Side-chain substitutions in a nanobody against a MarR family regulator

The target was a MarR family transcriptional regulator from Actinomycetes: MEEPMAEDVAAQRERLMEGLRIYGGHYTELSRRFAAWLGLHSTDATALLEIAAAEERGAPLSPARLSERISLSSGATTALLNRLEAGGHIARSREHTDRRVVTLRGGAHIQERADEFFGPLAVRLDVATASYPPELLERFESFVADLNATMDAHLGDLAREEAAGTADGV

The starting nanobody, numbered sequentially and not by an antibody scheme, was: QVQLAESGGGLVQPGGSLRLSCSASGGFFGIFKHGWYRQAPGKQRELVASISWIFFTFTNYADSVKGRFTISRDNVEKRVYLEMNNLKPEDTAVYYCNAKRGEEDYWGQGTQVTVSS

The two are predicted to dock like this:
Amino acid sequence: MEEPMAEDVAAQRERLMEGLRIYGGHYTELSRRFAAWLGLHSTDATALLEIAAAEERGAPLSPARLSERISLSSGATTALLNRLEAGGHIARSREHTDRRVVTLRGGAHIQERADEFFGPLAVRLDVATASYPPELLERFESFVADLNATMDAHLGDLAREEAAGTADGV
Amino acid sequence: QVQLAESGGGLVQPGGSLRLSCSASGGFFGIFKHGWYRQAPGKQRELVASISWIFFTFTNYADSVKGRFTISRDNVEKRVYLEMNNLKPEDTAVYYCNAKRGEEDYWGQGTQVTVSS
């Protein structure tokens, strides 16, 4: 066993995972700052970010699920959603197969505001990544996709464990 | 230099469907906001749908097409699509692909969509 080569790969993997964790922290902070820039605070900001994150994952929230996540009554959640919709930050959709199902998505005005806020960052990211060969970026894209798929599967497992425990009444 | 090309237009009967595609040539990398616009004879060009993925991915639609049209993108093939369902005569227009980044603003030459019985 060549100890230095095995240690080099393990150390490199650890540095990559640390870098991704730090990136996640920056993503969270930038998201929070965007909500604050919109003039949203406290629960309104949290709600917008939960809605945006769920849409990005391909699993848009219902008002009931949002109510659970932000610990508000259904009445308070409805009032909050009305404010966000009036400001153009979110929209409700009934395009689910069960027409009683309402899902929450980003609104028309949120796209324009996000473009305004994040536009300068997008330019900086383009510059920062311009020196990387396309082949390398494609391999990194595959790596990130594999990590996301693994985390999604694990989250699915946890959700099934929670449902099974609830059904058992334990 | 970035050049946009639309395809997928044509003649279709009312109630029919078309899928428009927009591709870029010129080997440009970067984050763009993409949109589909349309212009009917004698009318001003109007936004139909837009998609931005600068930090979050958001879409926007004109009221007249909500629920019937869907904008999407394929990052691997560098294409943006407009799926048009339940087409109506009033959807008849030249459809243009647009890409924006900062002050950069690019337009395709357009593809004709005609909805007629």

All structures and binding effects described here were inferred by computation, and none was measured.

Predicted binding deteriorated after R101->H in the binder's CDR3. The arginine had formed a salt bridge with target D126, and the histidine variant could not be placed reliably on the target. Histidine is shorter and mostly uncharged, so it probably could not sustain that pairing. The starting design remained the incumbent, the best design so far.

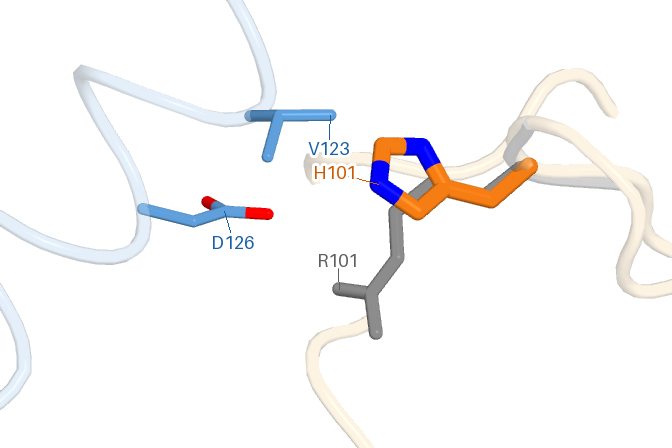
R101->H near target V123 and D126, with the variant laid onto the earlier pose, the old side chain in gray, the new in orange and target residues in blue. Each close-up shows one of several predicted models, with close polar atoms joined by dashes; a bond that most other predictions lack is treated as absent in the text.

Against the incumbent, K33->H in CDR1 was predicted to leave the nanobody a poorer binder. The lysine had rested against target D115 and formed a salt bridge with it, whereas the variant had no dependable pose. The likely cause was the loss of a long, positive side chain beside this aspartate, and K33 was kept.

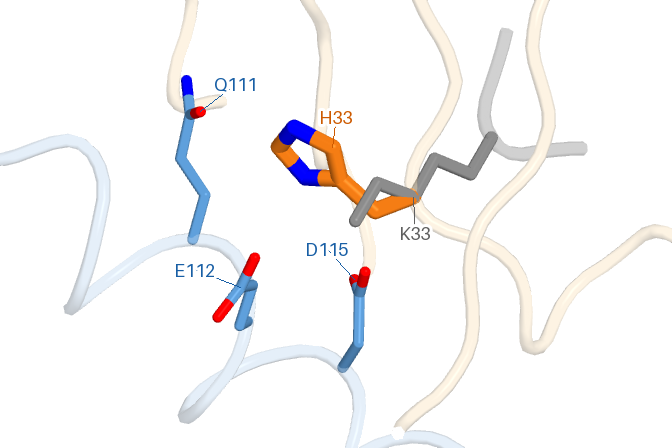
K33->H with target Q111, E112 and D115.

Together, F32->N in CDR1 and F56->H in CDR2 were predicted to strengthen binding. Binder F32 had made no steady contact, and the asparagine only grazed target A122. Binder F56 had packed against target S31, F34, A52 and F118, while the histidine lay against Y27 and F118 and hydrogen-bonded to Y27 and S31. A ring with polar atoms may suit this partly polar site, although neither substitution was tested alone. The salt bridge from binder R101 to target D126 disappeared, so it was evidently not indispensable. Both substitutions were carried forward.

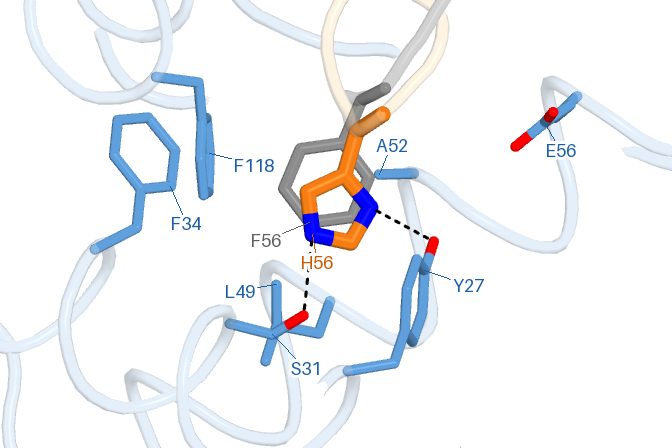
F56->H among target Y27, S31, F34, A52 and F118.

The next variant carried T59->I in CDR2, and its predicted binding was stronger than the incumbent's. The threonine had only brushed target E55 and Q111, but the isoleucine packed against E55 and E56, presumably along the nonpolar stems of these glutamates. Binder H56 also gained contact with target L49, and binder F58 with target F34, suggesting a better-seated loop. This variant became the incumbent.

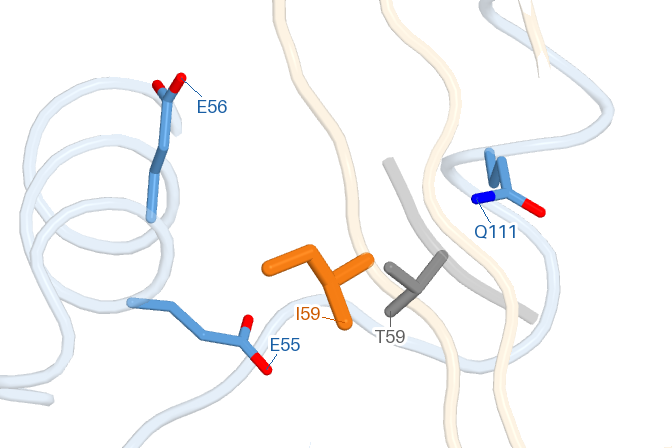
T59->I beside target E55, E56 and Q111.

The binder bearing F29->I in CDR1 was predicted to engage the target more tightly than the incumbent did. Neither side chain touched the target consistently in this comparison, so the contacts did not explain the gain. The isoleucine was retained.

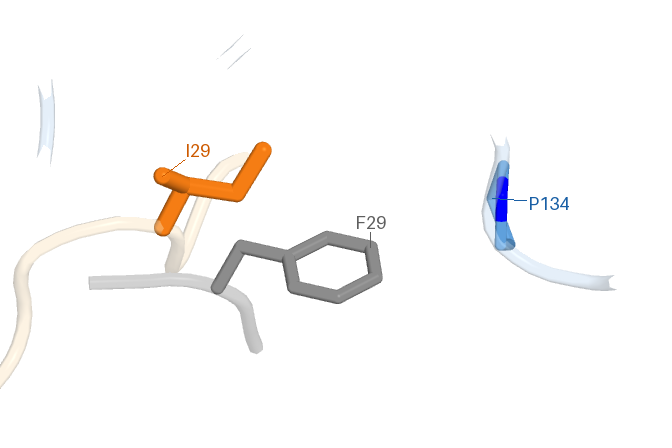
F29->I with target P134.

After G30->E in CDR1, computed binding deteriorated. The glycine had lain at the edge of contact with target D126, and the glutamate put a negative charge close to that aspartate. Repulsion was a plausible cause, though losing glycine's flexibility may also have mattered. A hydrogen bond from binder K33 to target Q111 was lost as well, and the substitution was dropped.

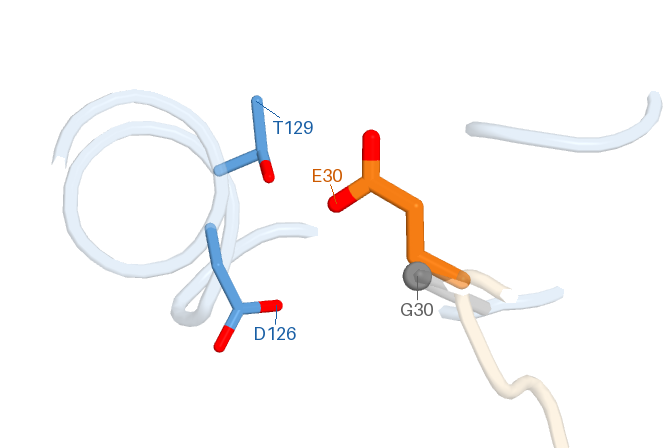
G30->E near target D126 and T129, with the old binder laid onto the new pose.

The combination of N32->D in CDR1 and F55->Y in CDR2 was predicted to make a far poorer binder than the incumbent. Binder N32 had only skirted target A122, whereas binder F55 had occupied a hydrophobic patch formed by target Y27, L30, F118 and L121. No reliable pose emerged. Burying a hydroxyl in that patch could have been costly, as could adding negative charge near an acidic helix, but the effects could not be separated. Neither substitution was kept.

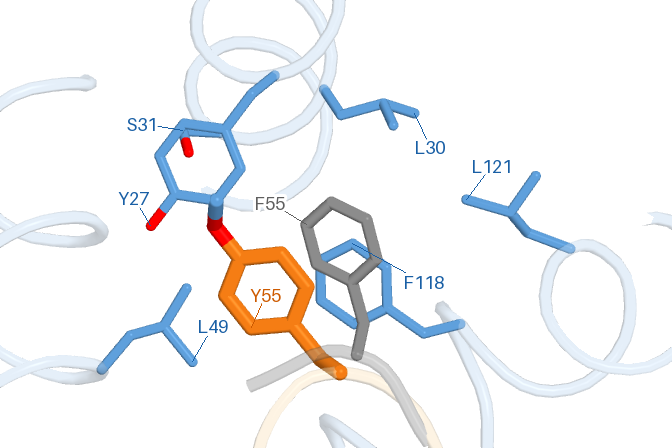
F55->Y among target Y27, L30, F118 and L121.

In CDR2, S50->D with T57->F weakened predicted binding severely. Binder S50 had hydrogen-bonded to target Q111, partly through backbone atoms, and binder T57 had both packed against and hydrogen-bonded to target E56. The variant could not be positioned with confidence. A charged aspartate may have disturbed the former site, and a bulky ring unable to make the hydrogen bond the latter. The incumbent stood.

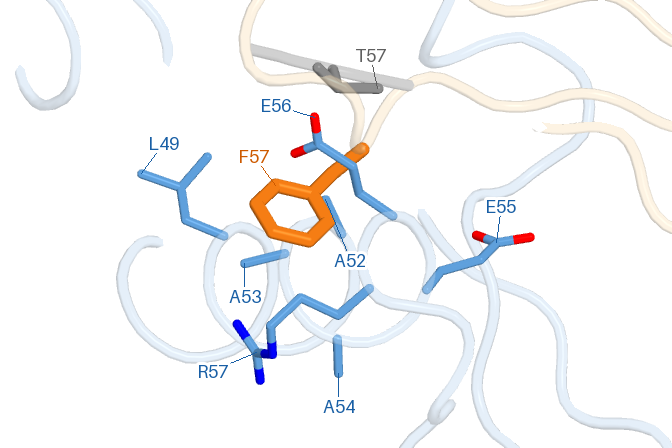
T57->F near target A52, E55 and E56, with the variant laid onto the earlier pose.

For the variant combining H34->M in CDR1 with F55->I in CDR2, modelled binding was stronger than the incumbent's. Binder position 34 made no steady target contact before or after. I55 covered the same target residues as the phenylalanine had, Y27, L30, F118 and L121, so this patch did not appear to require an aromatic ring. Binder K33 lost its hydrogen bond to target Q111, and binder I54 its contact with target D115. The contacts thus neither explained the gain nor showed which substitution produced it. Both were carried forward.

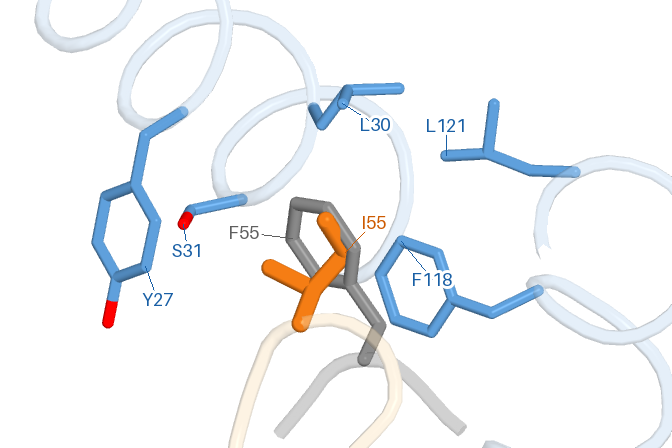
F55->I against target Y27, L30, F118 and L121.

With G102->A in CDR3, the binder was expected to engage the target about as tightly as the incumbent did. The glycine had lightly touched target V123, while the alanine packed against target D126, and binder R73 gained a salt bridge with target E56. These additions brought no clear advantage, and the glycine stayed.

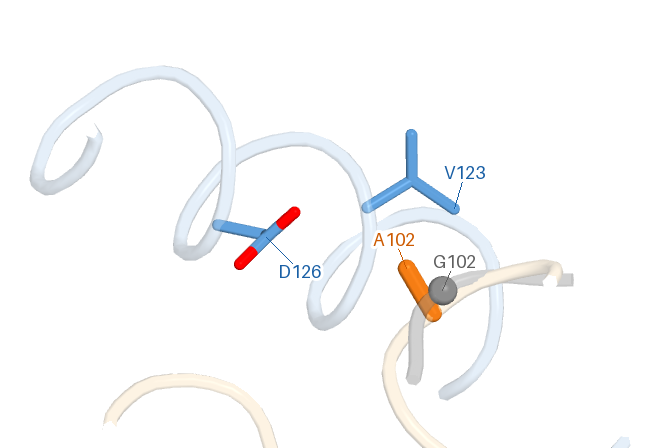
G102->A beside target V123 and D126.

Predicted binding deteriorated sharply after S50->E and H56->P in CDR2. The serine had hydrogen-bonded to target Q111, and the histidine had packed against target Y27, S31, L49 and F118 while hydrogen-bonding to S31. No trustworthy pose remained. Proline lacks histidine's polar ring and constrains the backbone, which may have distorted the loop. An acid at binder position 50 had again accompanied a large loss, but it was never tested alone. The pair was discarded.

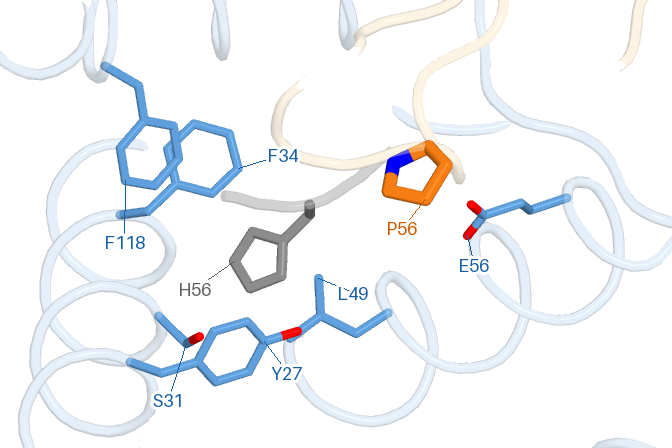
H56->P near target Y27, S31, L49 and F118, with the variant laid onto the earlier pose.

Relative to the incumbent, G30->F in CDR1 with R101->Y in CDR3 was predicted to yield a poorer binder. Both original residues had only grazed target D126. The phenylalanine packed against target A122, L125 and D126, and the tyrosine packed against and hydrogen-bonded to D126. Binder H56 gained a hydrogen bond to target Y27, but binder K78 lost its salt bridge with target E141. The larger rings may have shifted the binder unfavorably despite the added contacts, and neither was adopted.

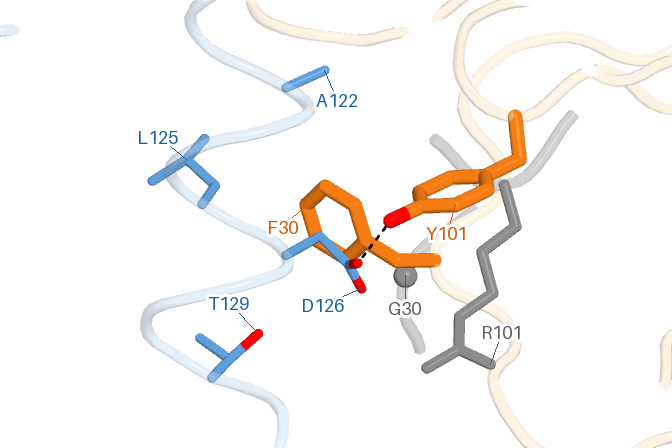
G30->F and R101->Y with target A122, L125, D126 and T129.

The CDR2 substitution I55->M left predicted binding essentially as it was. Methionine packed against the same target Y27, L30, F118 and L121 and added a backbone hydrogen bond to Y27. Binder H56 also gained a hydrogen bond to target Y27 but stopped packing against target S31, and binder N60 lost contact with target Q111. The patch seemed to accept either nonpolar side chain, and the isoleucine was retained.

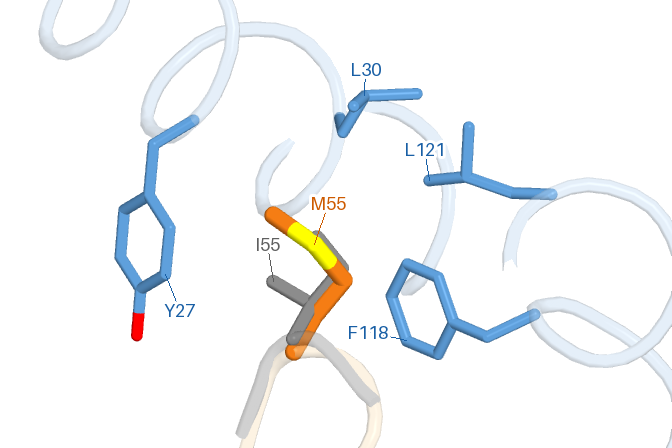
I55->M against target Y27, L30, F118 and L121.

When T57->V and F58->L were combined in CDR2, computed binding was far weaker than the incumbent's. Valine still packed against target E56 but lacked threonine's hydroxyl and its hydrogen bond. Leucine kept the packing and backbone hydrogen bond at target Q111, yet lost the phenylalanine's contacts with target F34, A52, I110 and A114. Binder H56 also lost contact with target L49, and binder I59 with target E55. The loop appeared to have loosened, through either substitution or both, and the variant was set aside.

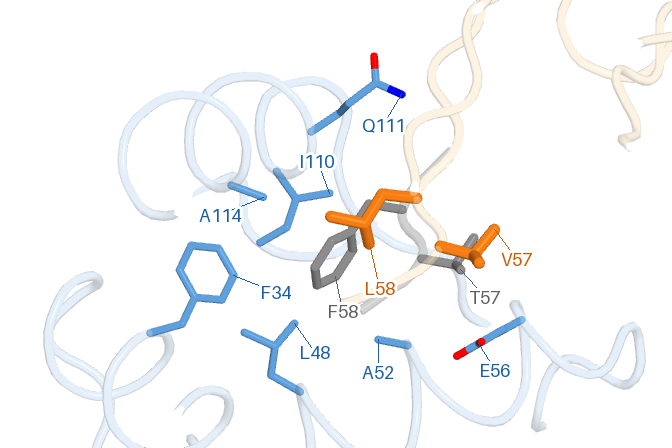
T57->V and F58->L among target F34, A52, E56, I110, Q111 and A114.

The binder bearing I54->L in CDR2 was predicted to hold the target about as tightly as the incumbent did. Leucine preserved the packing against target F118 and A122 and also reached L121. Binder S52 and H56 gained hydrogen bonds to target Q111 and Y27, respectively, while H56 stopped packing against target S31. The two isomers seemed interchangeable here, and the incumbent was unchanged.

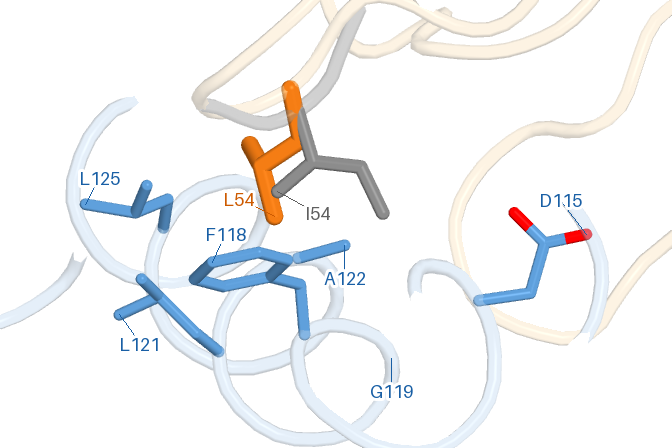
I54->L beside target F118, L121 and A122.

The best design overall carried F29->I, F32->N, H34->M, F55->I, F56->H and T59->I. It had a confidently modelled interface, in which binder I29 now touched target L137, and was predicted to bind far better than the starting nanobody.

Its sequence was: QVQLAESGGGLVQPGGSLRLSCSASGGFIGINKMGWYRQAPGKQRELVASISWIIHTFINYADSVKGRFTISRDNVEKRVYLEMNNLKPEDTAVYYCNAKRGEEDYWGQGTQVTVSS

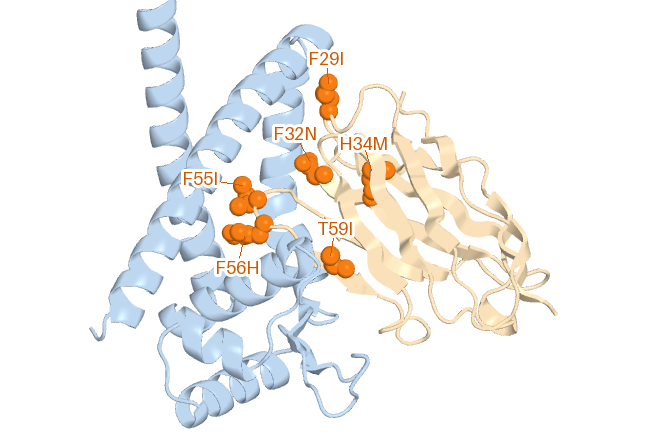
The final complex, with the target in pale blue, the binder in pale orange and side chains differing from the start as orange spheres.

Overall, the predictions favored an interface carried by CDR2 against the target's helices. They favored nonpolar side chains at binder positions 54 and 55 for the patch around target F118 and L121, a polar ring at 56 for target Y27 and S31, a large aromatic at 58 between target F34 and I110, and isoleucine at 59 against target E55. Around this core, they supported small hydroxyl-bearing residues at binder positions 50 and 57, for target Q111 and E56, and lysine at 33 for target D115. They disfavored histidine at binder positions 33 and 101 and glutamate at 30, near target D126. On the less certain evidence of paired substitutions, they also argued against acids at binder positions 32 and 50, tyrosine at 55, proline at 56, losing the hydroxyl at 57, a smaller side chain at 58, and bulky rings at 30 and 101.